Designing a minibinder for a bacterial AIG2-like protein

This site asks a binder to handle oily and charged surfaces side by side. Its helices expose small and branched nonpolar groups, while a neighbouring loop mixes acidic side chains with arginine. A binder has to cover the former without burying unpaired charges or backbone polar groups. The target is a bacterial gamma-glutamylcyclotransferase AIG2-like domain-containing protein, possibly just one domain of it.

Target sequence: MRHLFAYGTLRWNLLPEAYRPRPLPGVNPPATDPATPPLWNAETFPGLLQAVCQRLSYAGTGRVAGRLYDLGSYPGAVLGSQPVHTIVGDVYLLPPDPAVLVSLDAYEDYDPRYPERSLFRRVPVTVTLEDGRHLDCWMYEYHRDVSQAPPIPGGDYVEHWRWNIAGIKATGAQAV

The starting minibinder, 76 residues long: DDEELAREALRYLIDVYGPEVEEEFEAALEYLDELYASGDEEEVEDEYREALKALLEKAREVAEEKGIPPPEPLGV

In silico complex, binder last:
Amino acid sequence: MRHLFAYGTLRWNLLPEAYRPRPLPGVNPPATDPATPPLWNAETFPGLLQAVCQRLSYAGTGRVAGRLYDLGSYPGAVLGSQPVHTIVGDVYLLPPDPAVLVSLDAYEDYDPRYPERSLFRRVPVTVTLEDGRHLDCWMYEYHRDVSQAPPIPGGDYVEHWRWNIAGIKATGAQAV
Amino acid sequence: DDEELAREALRYLIDVYGPEVEEEFEAALEYLDELYASGDEEEVEDEYREALKALLEKAREVAEEKGIPPPEPLGV
Repeated sequence: MRHLFAYGTLRWNLLPEAYRPRPLPGVNPPATDPATPPLWNAETFPGLLQAVCQRLSYAGTGRVAGRLYDLGSYPGAVLGSQPVHTIVGDVYLLPPDPAVLVSLDAYEDYDPRYPERSLFRRVPVTVTLEDGRHLDCWMYEYHRDVSQAPPIPGGDYVEHWRWNIAGIKATGAQAV
Repeated sequence: DDEELAREALRYLIDVYGPEVEEEFEAALEYLDELYASGDEEEVEDEYREALKALLEKAREVAEEKGIPPPEPLGV
């Protein structure tokens, strides 16, 4: 399996411009909104994540069946929810060596030797790309209780971030 | 290259979190160099996981001491 489905803080539009994975040949990058800054500041973007992003390529945007939750500093995806919901994410091509996935596993607190302790679990998922293709990808599924977490309507963390920033800017513009 | 990625990533943690992380980094790299020489890919991967976990734990401790943001889960 050579692809990663990223639905959260590593979405293409949320990365600093310098670290956005280059599109594969013939793939257009996602549309950008110049009024919405990335989630990550280029000056404080962690070096491990810089190295991870530099080794990825953007393969397209797609959807999976599941529900996205707001967990505060990061989102969490839960597959197989009722009623059927959609999660929007970016698909990255992985390099052949395991270091990128092992690095992301460490951030997500996933250890395949001790899955019962893990905050997220890396699972296979079939993604439907916007161009209609289907790709099998790795995805990090959240494995803690979400009963107190707000769902993210529409399952798109980039749009969720845009709404949060719009609310902050409106509050800040009106603050005295 | 696994080893090159590891060295780049861990060097950044030293720059942000200070010399306490450096000792943990140097110990991890020395151990990984020995394991890479063994040629057991599964064992190398497992020890790389342990090194990263230790460094992230150390980085969280140093972040608390310095009042800077710790490394957090991503929700990739």

The binder meets the target through its first and third helices and its C-terminal tail. Each trial alters the working design, the best so far. All structures and outcomes here come from computer predictions assessed at the interface, and none is measured.

1. What happens when binder Glu50, in the third helix, changes to Ser? The design ranks about the same, and the change is not kept. Glutamate forms a salt bridge with target Arg113 but also lies near the negative target Asp111. Serine gives up both the attraction and the repulsion, only grazing Arg113, so the effects may cancel.

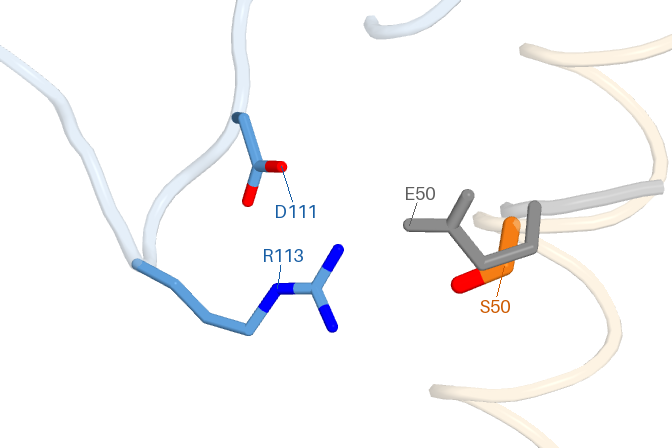
Binder Glu50 to Ser beside target Asp111 and Arg113, with the old side chain gray, the new one orange and target residues blue. Each close-up shows one of several predicted models, with close polar atoms joined by dashes; a bond that most other predictions lack is treated as absent in the text.

2. How does the binder fare with Leu5 to Ile and Leu56 to Pro? It ranks far lower and cannot be placed reliably on the target. In the first helix, Leu5 rests against target Ala51, Arg55, Ala99 and Val100; in the third, Leu56 covers target Ala106 and Tyr107. Proline tends to break helices and is a natural suspect, but isoleucine's different branching could also matter.

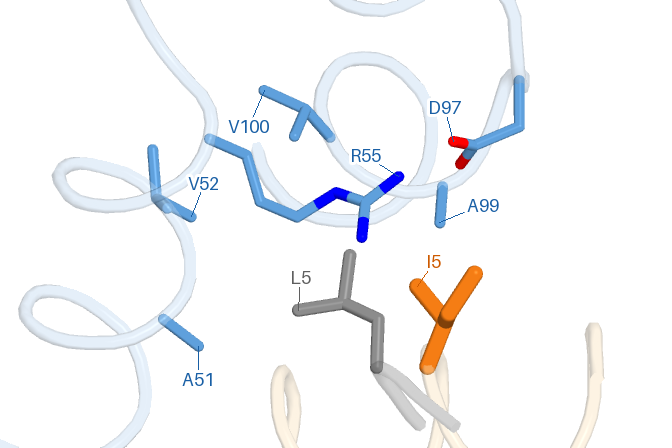
Binder Leu5 to Ile, with target Ala51, Arg55, Ala99 and Val100.

3. What follows from binder Tyr48 to Arg together with Leu74 to Ser? Predicted binding is much worse, with no dependable bound arrangement. Tyr48, in the third helix, lies against target Ala99 and Val102 and hydrogen-bonds to target Ser103. The tail's Leu74 nestles among target Trp40, Leu49 and Tyr107. Both changes put polar groups against largely nonpolar surfaces, and either could be responsible.

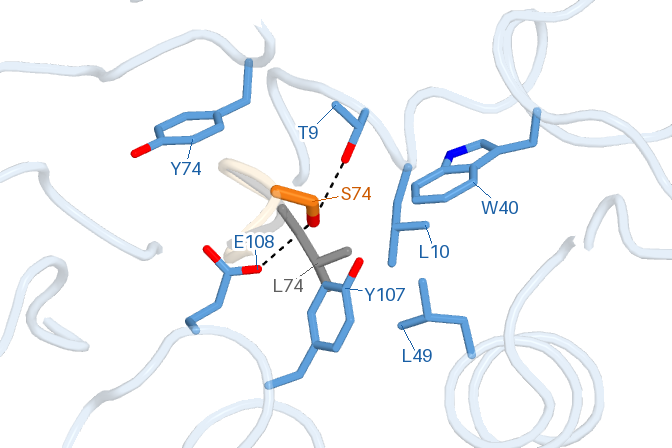
Binder Leu74 to Ser, with target Trp40, Leu49 and Tyr107.

4. What about binder Leu56 to Arg with Glu72 to Pro? This pair ranks far worse, and its position on the target is uncertain. Arginine brings a charge where leucine covers target Ala106 and Tyr107. In the tail, proline cannot reproduce the side-chain hydrogen bonding of Glu72, which bonds to target Ser73, and it restricts the backbone. The costs cannot be separated.

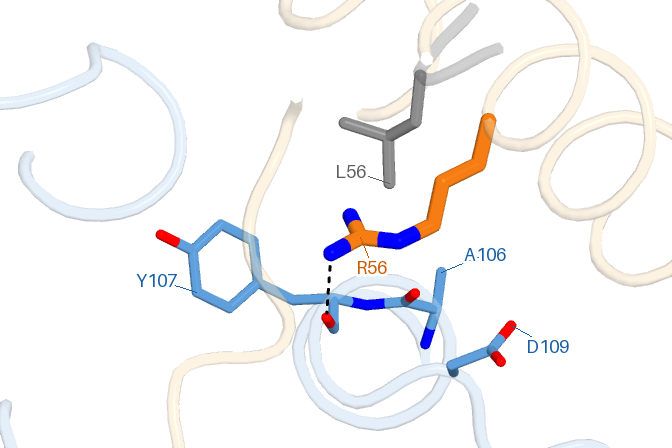
Binder Leu56 to Arg, with target Ala106, Tyr107 and Asp109.

5. Where do Asp1 to Asn and Arg49 to Ile leave the binder? They are expected to reduce affinity, and the model finds no trustworthy placement. Asp1, at the N-terminus, only brushes target Asp97. Arg49, in the third helix, lies along target Val102 and Pro112 and makes a salt bridge with target Asp105, despite the nearby positive target Arg122. Losing that bridge seems the likelier cause, though it is not tested alone.

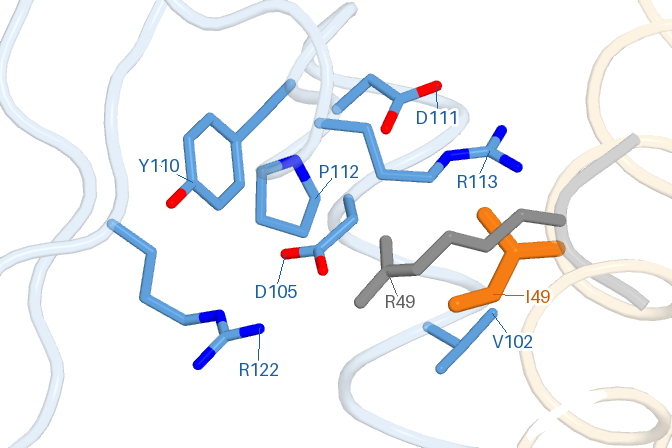
Binder Arg49 to Ile, laid onto the earlier design's pose, with target Val102, Asp105, Pro112 and Arg122.

6. What does binder Ala9 to Leu do in the first helix? It leaves the ranking essentially unchanged and is not adopted. Alanine already touches target Leu48, and leucine meets the same residue without finding another partner. The extra nonpolar bulk appears to be tolerated but adds little.

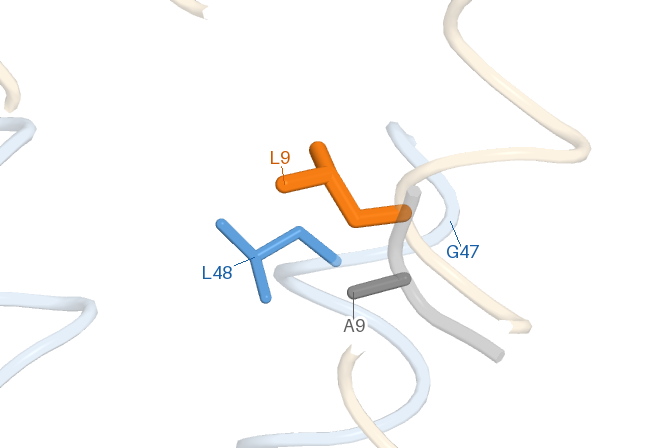
Binder Ala9 to Leu, with target Gly47 and Leu48.

7. How do binder Leu56 to Ala and Glu72 to Met compare with the working design? The variant ranks lower, and how it sits on the target is unclear. Alanine offers less surface to target Ala106 and Tyr107, while methionine is a poor hydrogen-bond partner for target Ser73. Either loss could explain the result.

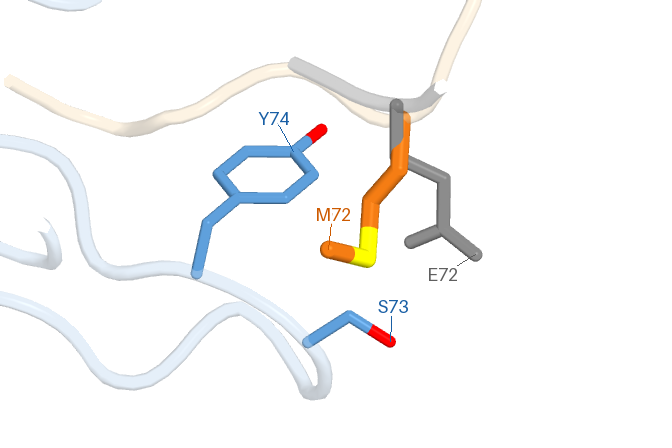
Binder Glu72 to Met, with target Ser73 and Tyr74.

8. What is the effect of binder Asp46 to Gln, in the third helix? Predicted binding stays about level, so the working design stands. Aspartate only skims target Arg113, whereas the longer, neutral glutamine rests against it. Binder Val76 also gains a backbone hydrogen bond to target Gly8, yet the added contacts bring no clear benefit.

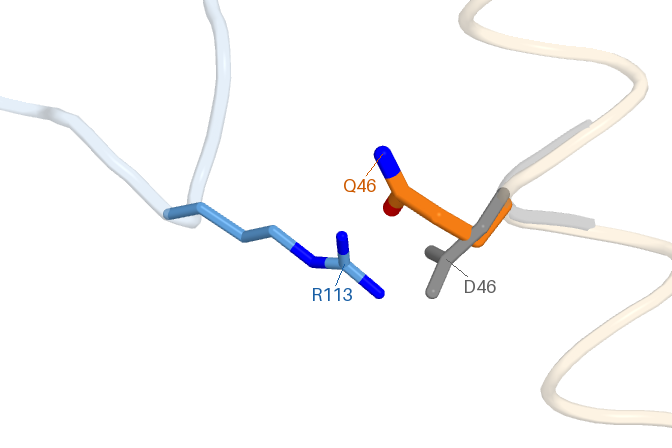
Binder Asp46 to Gln, with target Arg113.

9. What happens in the tail with binder Gly75 to His? The design ranks far worse, with no reliable docked structure. Glycine's backbone hydrogen-bonds to the backbone of target Thr9 and also to target Glu108. Having no side chain, glycine fits tight spaces and adopts unusual backbone angles; a histidine ring may crowd the site or disturb that geometry.

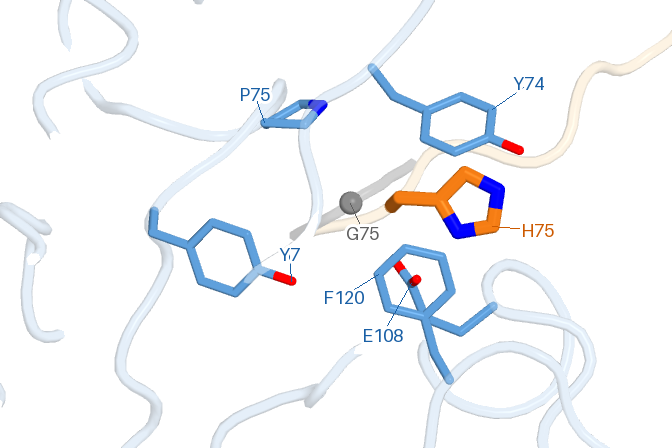
Binder Gly75 to His, with target Tyr7, Tyr74, Pro75, Glu108 and Phe120.

10. And binder Gly75 to Lys? It is predicted to bind worse, again without a convincing placement. Lysine is flexible and could in principle pair with target Glu108, but it does not make up for the glycine. Together, the substitutions suggest that the backbone bonds to target Thr9 and Glu108 leave little room for a large side chain.

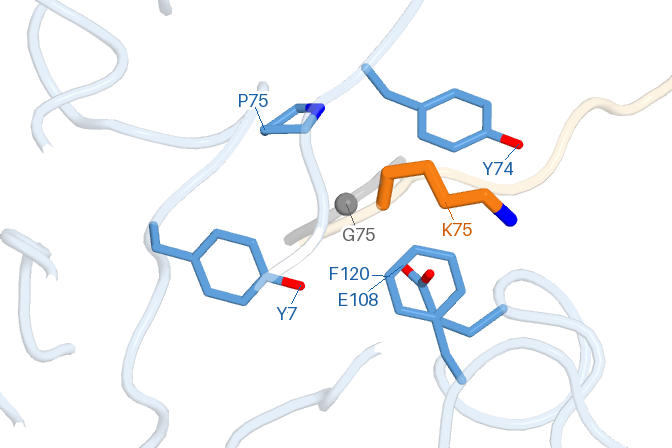
Binder Gly75 to Lys, with target Tyr7, Tyr74, Pro75, Glu108 and Phe120.

11. How does the binder respond to Lys53 to Ile plus Val76 to Leu? It ranks much lower, and its bound position is in doubt. Isoleucine cannot keep the salt bridge from Lys53, in the third helix, to target Asp111. The terminal Val76 sits among target Leu4, Ala6, Leu10, Glu108 and Tyr140, a pocket that leucine may overfill. Neither explanation is isolated.

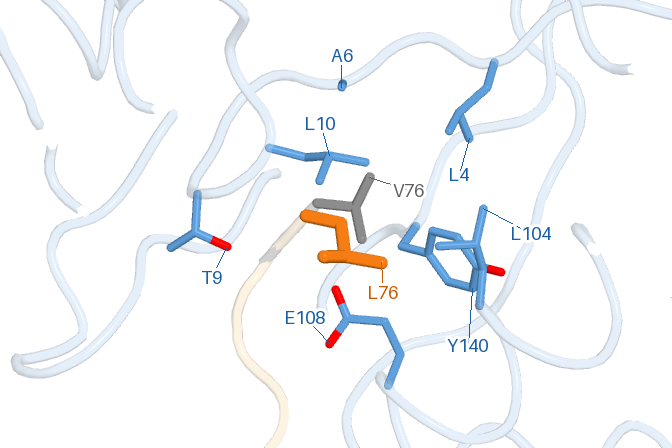
Binder Val76 to Leu, with target Leu4, Ala6, Leu10, Glu108 and Tyr140.

12. What comes of binder Leu5 to Phe? It ranks higher and becomes the working design. The ring keeps leucine's contacts with target Ala51, Arg55, Ala99 and Val100 and also reaches target Val52. Fuller coverage of this mostly nonpolar patch plausibly outweighs losses elsewhere, including the salt bridge between binder Glu8 and target Arg55.

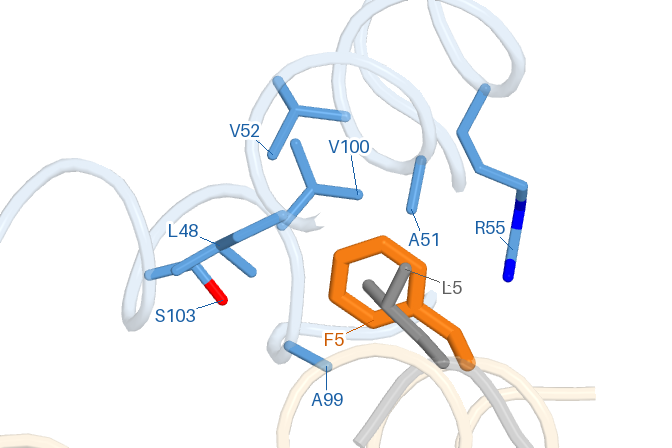
Binder Leu5 to Phe, with target Ala51, Val52, Arg55, Ala99 and Val100.

13. With Phe5 in place, what do binder Tyr48 to Glu and Arg49 to His do? They are expected to reduce affinity sharply, and no well-defined complex emerges. Glutamate puts a charge where tyrosine covers target Ala99 and Val102. Histidine, shorter than arginine and usually neutral, is unlikely to keep the salt bridge to target Asp105. Both may contribute.

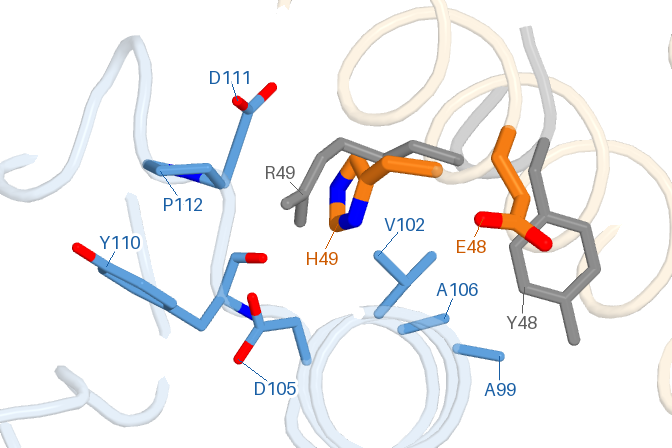
Binder Tyr48 to Glu and Arg49 to His, with target Ala99, Val102, Asp105 and Pro112.

14. How does binder Leu52 to Ala, in the third helix, turn out? The design ranks worse. Leucine fits against target Ser103 and Ala106, while alanine scarcely reaches Ala106. Hydrogen bonds from binder Tyr48 to target Ser103 and from binder Gly75 to target Gly8 also disappear. Leucine's bulk probably fills the space over these small residues and steadies the wider interface.

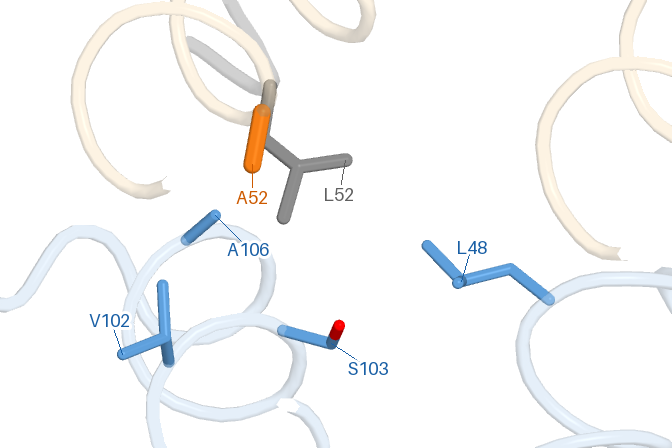
Binder Leu52 to Ala, with target Val102, Ser103 and Ala106.

15. What results from binder Arg49 to Glu combined with Leu52 to Ile? The variant is predicted to bind far worse and has no secure placement. Glutamate would face the negative target Asp105, turning a salt bridge into repulsion. Isoleucine matches leucine in size but branches nearer the backbone, and may fit target Ser103 and Ala106 less well. The charge reversal is suspect, though unproven.

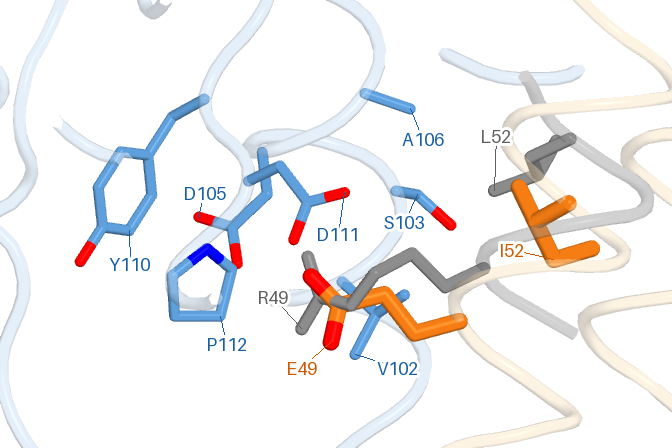
Binder Arg49 to Glu and Leu52 to Ile, laid onto the earlier design's pose, with target Ser103, Asp105 and Ala106.

16. How do binder Phe25 to Val and Lys53 to Arg fare together? They rank far higher, and both join the working design. Lysine pairs with target Asp111 near the positive target Arg113; arginine's broad charged end bridges target Asp109 and Asp111, with no such repulsion seen. Position 25, in the second helix, has no persistent target contact with either side chain. The first helix also changes its contacts: binder Phe5 trades target Val52 for Gln54, Ala9 meets target Gly47, and Leu10 meets target Leu48. Better charge pairing is an appealing explanation, but Val25 could act through the binder's own packing, so neither earns sole credit.

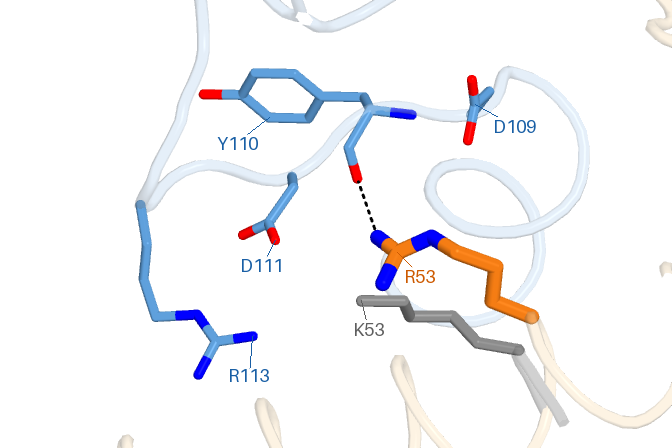
Binder Lys53 to Arg, with target Asp109, Asp111 and Arg113.

17. What does binder Val16 to Arg, in the first helix, bring? It ranks far lower and is discarded. Valine has no lasting target contact, and arginine only brushes target Thr44, which hardly explains so large a drop. However, the first helix loses its new contacts with target Gly47, Leu48 and Gln54, and binder Asp2 returns to the negative target Asp97. Arginine may unsettle how this helix sits.

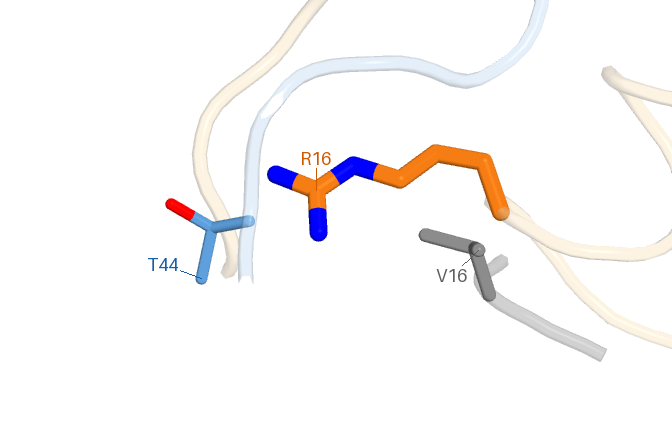
Binder Val16 to Arg, with target Thr44.

The best design overall comes from trial 16 and carries Leu5 to Phe, Phe25 to Val and Lys53 to Arg. It ranks far higher than the start, and its interface is predicted with confidence.

Final sequence: DDEEFAREALRYLIDVYGPEVEEEVEAALEYLDELYASGDEEEVEDEYREALRALLEKAREVAEEKGIPPPEPLGV

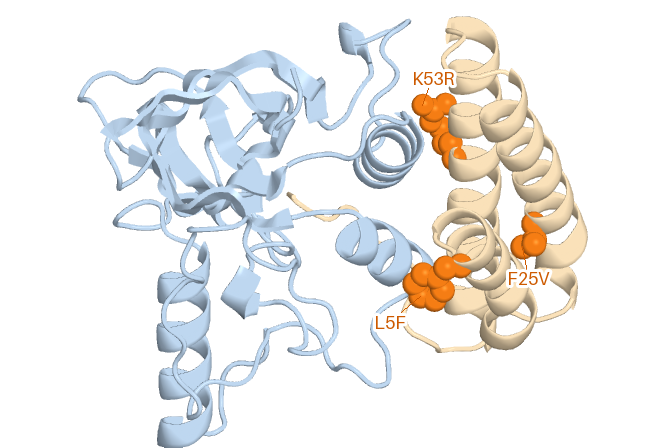
The whole final complex, with the target pale blue, the binder pale orange and side chains that differ from the start as orange spheres.

For this target, the predictions favor substantial nonpolar side chains against its helices. Binder position 5 does better with phenylalanine than leucine, and in the final model the ring lies against target Gln50, Ala51 and Gln54. Position 52 prefers leucine to alanine over target Val102, Ser103 and Ala106. Binder Tyr48 and Leu56 extend this surface and seem worth keeping, although they change only in paired trials.

Facing the target's acidic residues, the predictions favor long, positive side chains: binder Arg49 for target Asp105, and binder Arg53 for target Asp109 and Asp111. This evidence also comes from paired changes. Binder positions 9, 46 and 50 tolerate the replacements tried, with no clear gain.

In the tail, the favored pattern is binder Leu74 against target Trp40, Leu49 and Tyr107, Gly75 bonding through its backbone to target Thr9 and Glu108, and Val76 in the largely nonpolar pocket. The predictions argue most directly against a large side chain at binder position 75, alanine at 52 and arginine at 16. More tentatively, they discourage proline in the third helix, charges at 48 or 56, and losing the positive charge at 49 or 53.